Designing a nanobody against acylphosphatase

The target, an acylphosphatase from Bacteroidota: MNSLTRAGITVSGRVQGVGFRMWVKHQARSLDLSGFVRNCPDGSVYVEAEGGKEHVMQLISLCSTGPERSQVVDISYSFMPPTGTPEFIIR

The starting nanobody: QVQLVESGGGLVQAGGSLRLSCTASGYTGIIVIMAWYRQAPGKERELVAAIFLDGSTVYADSVKGRFTISRDNTKNTVSLQMDSLKPEDTAVYYCNAAIRPGGTVKIRVFWGQGTQVTVSS

Folding the sequences together gives this model.
Amino acid sequence: MNSLTRAGITVSGRVQGVGFRMWVKHQARSLDLSGFVRNCPDGSVYVEAEGGKEHVMQLISLCSTGPERSQVVDISYSFMPPTGTPEFIIR
Amino acid sequence: QVQLVESGGGLVQAGGSLRLSCTASGYTGIIVIMAWYRQAPGKERELVAAIFLDGSTVYADSVKGRFTISRDNTKNTVSLQMDSLKPEDTAVYYCNAAIRPGGTVKIRVFWGQGTQVTVSS
Repeated sequence: MNSLTRAGITVSGRVQGVGFRMWVKHQARSLDLSGFVRNCPDGSVYVEAEGGKEHVMQLISLCSTGPERSQVVDISYSFMPPTGTPEFIIR
Repeated sequence: QVQLVESGGGLVQAGGSLRLSCTASGYTGIIVIMAWYRQAPGKERELVAAIFLDGSTVYADSVKGRFTISRDNTKNTVSLQMDSLKPEDTAVYYCNAAIRPGGTVKIRVFWGQGTQVTVSS
């Protein structure tokens, strides 16, 4: 299957200052996903991830839990058109 | 008060099978994701399998072909059928659910207390 899926993901809780962005980059790259992760001014973390549908869905599930130092209280996600992004970065 | 209750863990010889169950109660709204995670001693917690509201499933590469996640919507139960078990599957298995409570747009995340699975060689 070579069609692309892209999702936007927002997590909130104790998610900044706990290694969340580095952790997401590691997970996304191991899943062959491109996109980005950034901290938001309101204390949340925002992720966009693009790749095979199964791997995008795996990343959504992973973000709902976060790394062990984090405490995710809420997650939201939605799908959007792919952009053809070549790599995964921290913004 | 939301509760996730796991059952079905235990001791089994390599090559054997176990079926884990997790029942969600005390919530309103819609369960968007139910998942199993596991954590072995000295290792990070890892996603094992997840099932989404639309019925889509995902599996860790290490368990594909051996484990099957399924959901019984009439009982709000997710199950993990674990076949061809190996000693490296030994871990505490945790149920996890992402739930959108009624009257809200945000998804809340809940964990069970975990159930031990031990696979002897």

The site combines a helical stretch of the target, Lys53 to Thr65, with a strand, Val72 to Tyr77. The binder's framework and CDR2 loop cover the helix, while CDR3 runs along the strand. Numbering is sequential along each chain, and residues belong to the binder unless marked as the target's. All structures and binding changes here are computed predictions, not experimental observations. Each trial builds on and is compared with the running best, initially the starting nanobody.

Problem: Is changing Phe52 to Leu and Ile107 to Leu likely to strengthen binding?

Solution: No, it is predicted to weaken it greatly. Phe52 in CDR2 rests on target Met57, while Ile107 in CDR3 lies against target Ile75 and Tyr77. The variant has no reliable modelled pose, and neither change can be blamed alone.

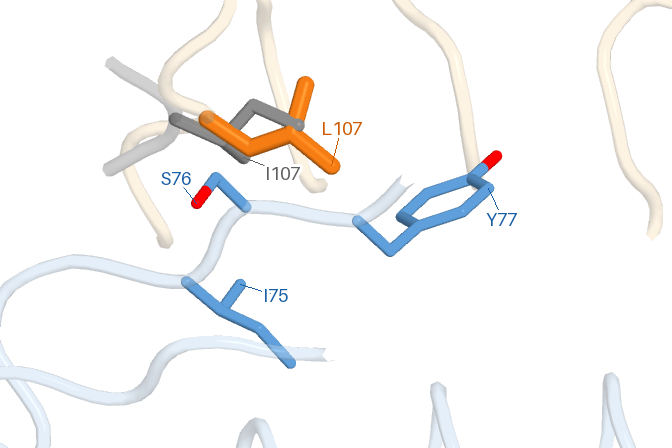
Ile107 to Leu, with the old side chain gray, the new one orange, and target Ile75, Ser76 and Tyr77 blue. The close-ups each come from a single predicted structure, whose polar contacts are dashed; the text follows the consensus of the predictions, so the two can differ.

Problem: How do Val32 to Thr and Val109 to Asp affect affinity?

Solution: Predicted affinity drops sharply. Val32 in CDR1 meets target Tyr77, and Val109 in CDR3 meets target Ser64. Burying more polar groups may be costly, though the variant cannot be placed with confidence.

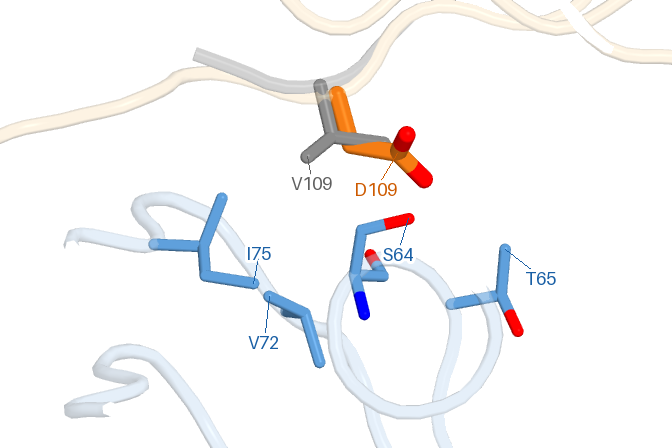
Val109 to Asp, overlaid on the earlier pose, near target Ser64, Thr65, Val72 and Ile75.

Problem: Is Phe52 to Leu with Ile107 to Phe bad news for binding?

Solution: Yes, the prediction is very bad news. No dependable pose emerges. The ring at 107 might crowd the target strand, or Leu52 might cover target Met57 less well.

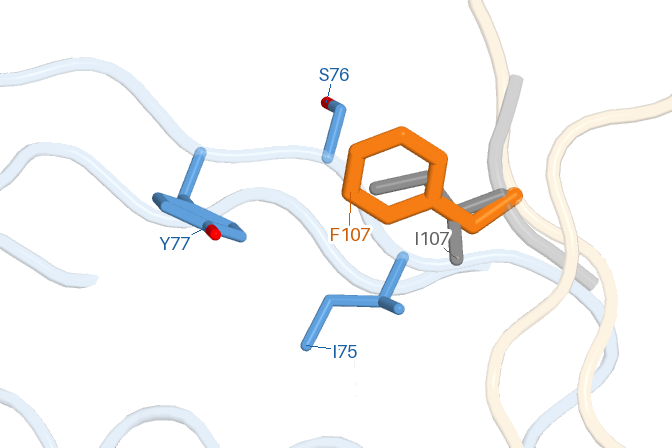
Ile107 to Phe beside target Ile75, Ser76 and Tyr77.

Problem: Does Val58 to His improve complementarity?

Solution: No, modelled binding worsens greatly. Val58 in CDR2 nestles against target Glu54 and Gln58. A larger, polar ring probably fits poorly there, although its placement is uncertain.

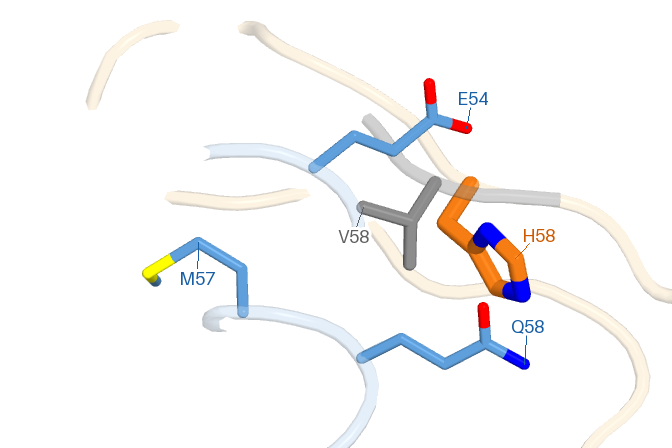
Val58 to His beside target Glu54, Met57 and Gln58.

Problem: What do Phe52 to Asp and Val109 to Ile do to the strength of the complex?

Solution: They are predicted to weaken it severely. A charge replaces the ring on hydrophobic target Met57, and the side chain beside target Ser64 grows. Either could hurt, and the pose is too uncertain to tell.

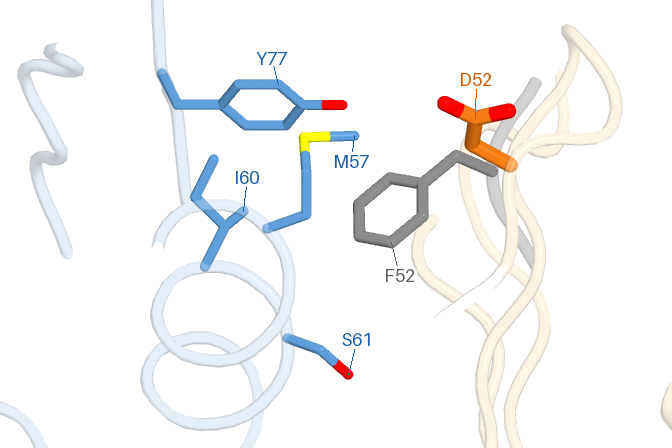
Phe52 to Asp, overlaid on the earlier pose, near target Met57, Ile60, Ser61 and Tyr77.

Problem: How is binding affected by Ser56 to Lys and Val58 to Gly?

Solution: Negatively, in the prediction. Ser56 in CDR2 grazes target Lys53, so lysine could bring like charges together, while glycine removes the packing side chain at 58. Without a trustworthy pose, both explanations are tentative.

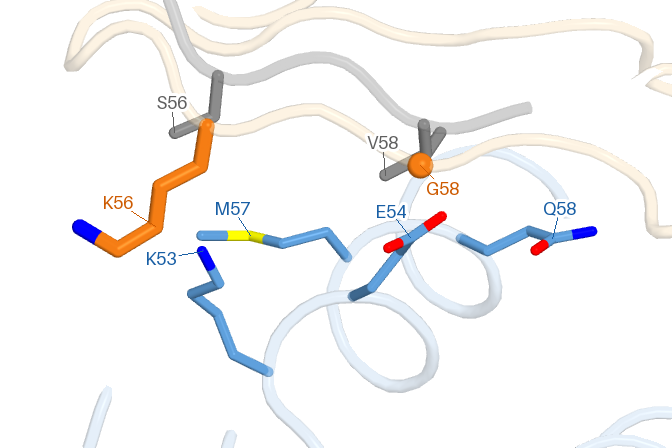
Val58 to Gly and Ser56 to Lys beside target Lys53, Glu54, Met57 and Gln58.

Problem: Is Ala98 to Leu likely to strengthen binding?

Solution: Yes, a large gain is predicted, and this becomes the running best. Ala98 in CDR3 has no lasting contact with the target, whereas leucine reaches target Ile75, probably filling a hydrophobic gap. Nearby, Val109 trades target Ser64 for target Val73, and framework Trp111 takes over the serine contact.

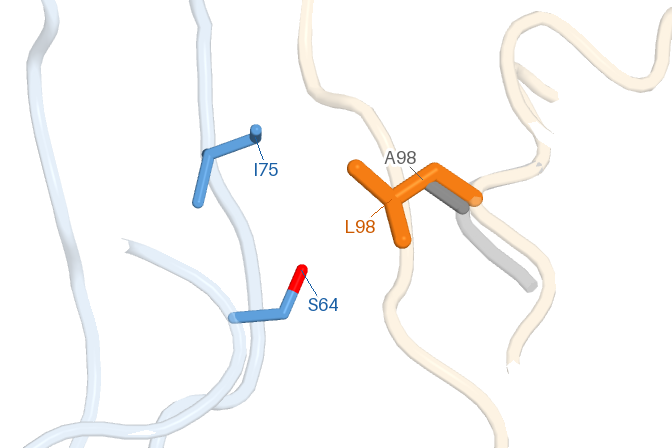
Ala98 to Leu beside target Ser64 and Ile75.

Problem: Evaluate the effect of Lys106 to Leu on affinity.

Solution: Computed affinity decreases. Lys106 in CDR3 brushes target Ser12, Asp74 and Ile75, and leucine only skims the last two. It probably gives up a useful positive charge near the aspartate for little packing in return.

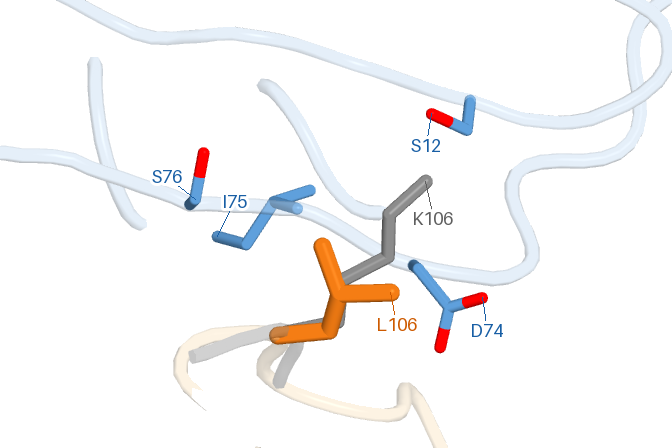
Lys106 to Leu beside target Ser12, Asp74, Ile75 and Ser76.

Problem: Is Leu98 to Trp bad news for binding?

Solution: Yes, predicted binding is far weaker. Leucine fits against target Ile75, and tryptophan is presumably too bulky for that space, though no convincing pose is available to confirm it.

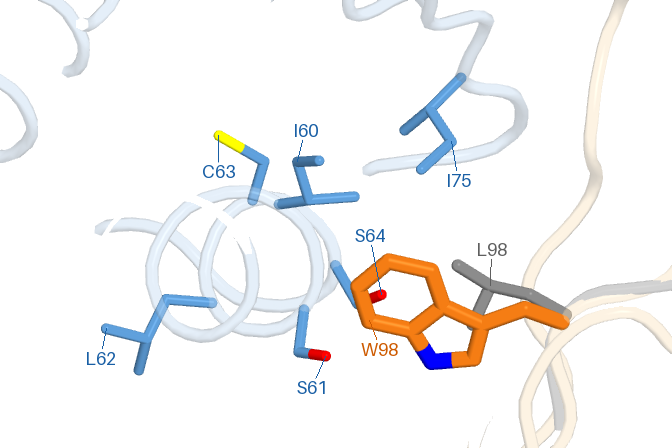
Leu98 to Trp, overlaid on the earlier pose, near target Ile60 through Ser64 and Ile75.

Problem: Do Ser56 to Thr and Thr104 to Ala improve complementarity?

Solution: Yes, modelled binding improves, and both changes join the running best. Residue 56 leans on target Met57 before and after, while residue 104 in CDR3 has no stable target contact in either form. The contacts do not explain the gain.

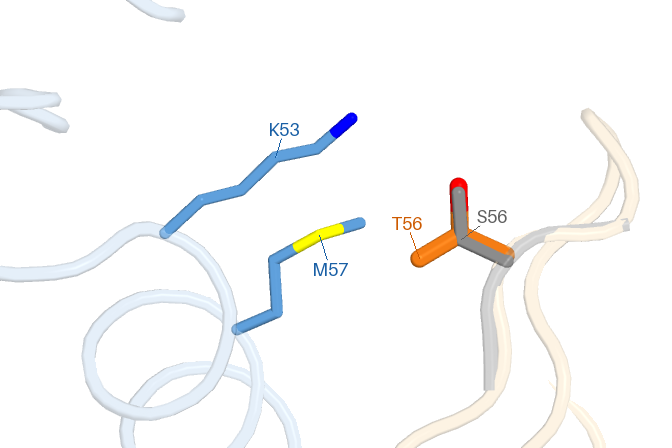
Ser56 to Thr beside target Lys53 and Met57.

Problem: What do Lys106 to Asn and Arg108 to Val do to the strength of the complex?

Solution: They are expected to weaken it greatly. Asn106 still lies against target Asp74, but valine loses the salt bridge that Arg108 makes with it. Removing both positive charges beside this acid is the likely cost.

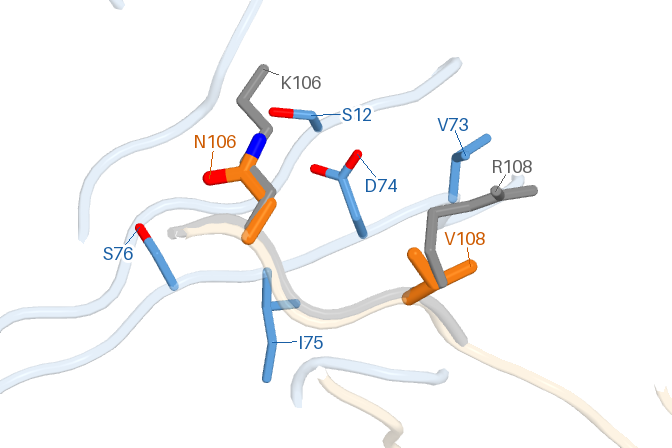
Lys106 to Asn and Arg108 to Val beside target Ser12 and Val73 through Ser76.

Problem: How is binding affected by Leu98 to Ile?

Solution: Very negatively, as modelled. Isoleucine meets target Ser64 instead of target Ile75, the binder shifts, and Ile107 loses its backbone hydrogen bond to target Ile75. Branching nearer the backbone seems to spoil the fit despite the equal size.

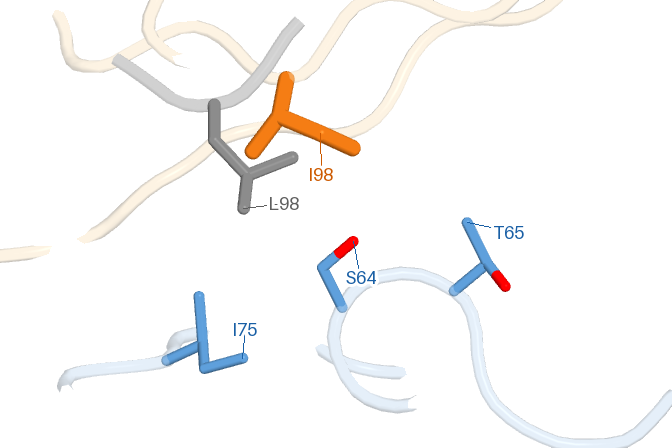
Leu98 to Ile beside target Ser64, Thr65 and Ile75.

Problem: Are Gly102 to Val and Ile107 to Leu likely to strengthen binding?

Solution: Yes, predicted binding strengthens, and both enter the running best. Leu107 keeps the backbone hydrogen bond to target Ile75 and the packing against target Ile75 and Tyr77, while Val109 now also reaches that isoleucine. Residue 102 in CDR3 makes no consistent target contact before or after. Packing along the strand may be snugger, but neither change can be credited alone.

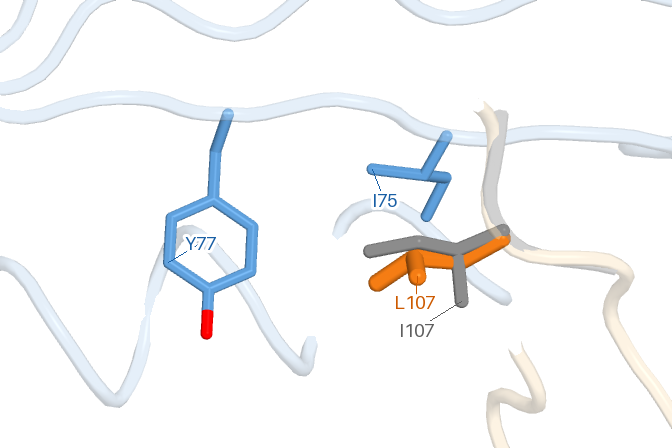
Ile107 to Leu beside target Ile75 and Tyr77.

Problem: Evaluate the effect of Val32 to Trp and Leu98 to Glu on affinity.

Solution: Predicted affinity decreases. Trp32 settles against target Tyr77, which valine only grazes, but Glu98 makes just glancing contacts where leucine sat firmly on target Ile75. A charge in that hydrophobic spot may outweigh any benefit from the ring.

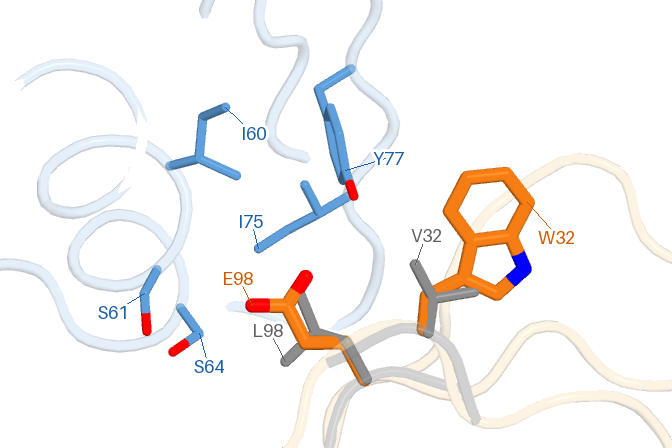
Leu98 to Glu and Val32 to Trp beside target Ile60, Ser61, Ser64, Ile75 and Tyr77.

Problem: Is Phe52 to Asp with Lys106 to Ile bad news for binding?

Solution: Yes, a large loss is predicted. Asp52 still touches target Met57, and both it and Asp54 gain salt bridges to target Lys53. However, the Lys64 salt bridge to target Glu54 and the Tyr59 backbone hydrogen bond to target Gln58 disappear, and Glu44 comes close to the like charge of target Glu68. Ile106 meets target Asp74 without a complementary charge. The new bridges apparently cannot repay these costs.

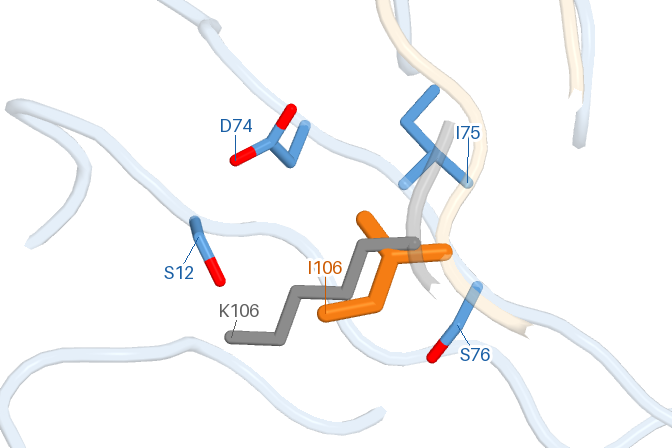
Lys106 to Ile beside target Ser12, Asp74, Ile75 and Ser76.

Problem: Does Val109 to Ile improve complementarity?

Solution: No, modelled binding worsens. Valine lies against target Val73 and Ile75 and shares a backbone hydrogen bond with the former. Isoleucine spreads over target Ser64 and Val72 through Asp74 but loses that bond, suggesting that the extra bulk disturbs the strand pairing.

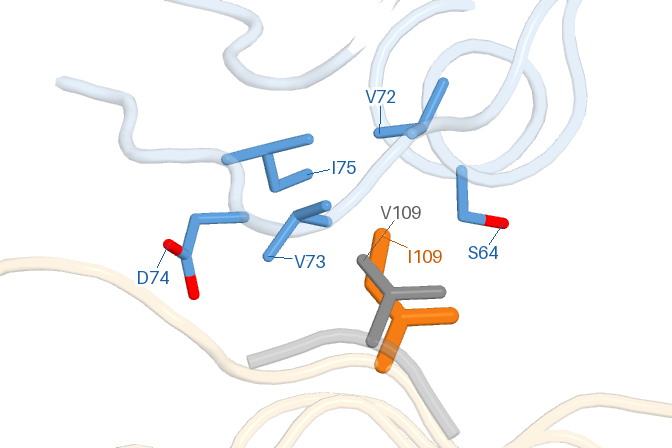
Val109 to Ile beside target Ser64 and Val72 through Ile75.

The best design overall carries Ser56 to Thr, Ala98 to Leu, Gly102 to Val, Thr104 to Ala and Ile107 to Leu. It is predicted to bind far better than the start, with a confidently modelled interface.

Its sequence: QVQLVESGGGLVQAGGSLRLSCTASGYTGIIVIMAWYRQAPGKERELVAAIFLDGTTVYADSVKGRFTISRDNTKNTVSLQMDSLKPEDTAVYYCNALIRPVGAVKLRVFWGQGTQVTVSS

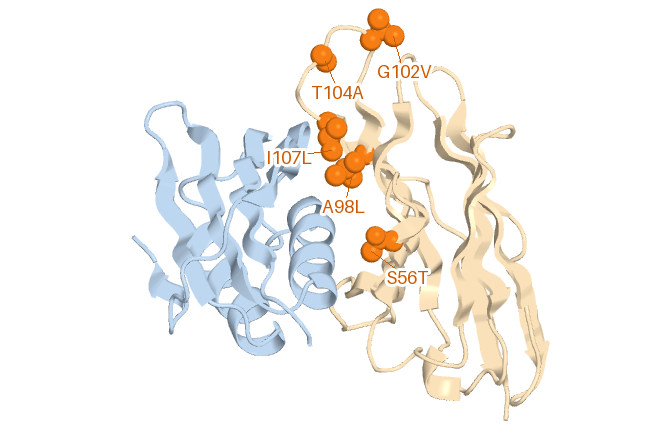
The final complex, with the target pale blue, the binder pale orange and the changed side chains as orange spheres.

Along the target strand, the predictions favor aliphatic side chains around target Ile75: leucine at 98 above all, leucine or isoleucine at 107, and valine at 109. They also favor keeping the backbone hydrogen bonds at 107 and 109, and positive charge at 106 and 108 near target Asp74.

Along the helix, they favor Phe52 and a small residue at 56 on target Met57, with compact Val58 beside target Glu54 and Gln58. Tyr37, Leu47 and Trp111 supply framework packing, while the Tyr59 backbone and Lys64 add polar links, though none of these was varied.

The predictions argue against tryptophan or isoleucine at 98, histidine at 58, leucine at 106 and extra bulk at 109. Acids at 52, 98 and 109 also look best avoided, though they appear only alongside other changes.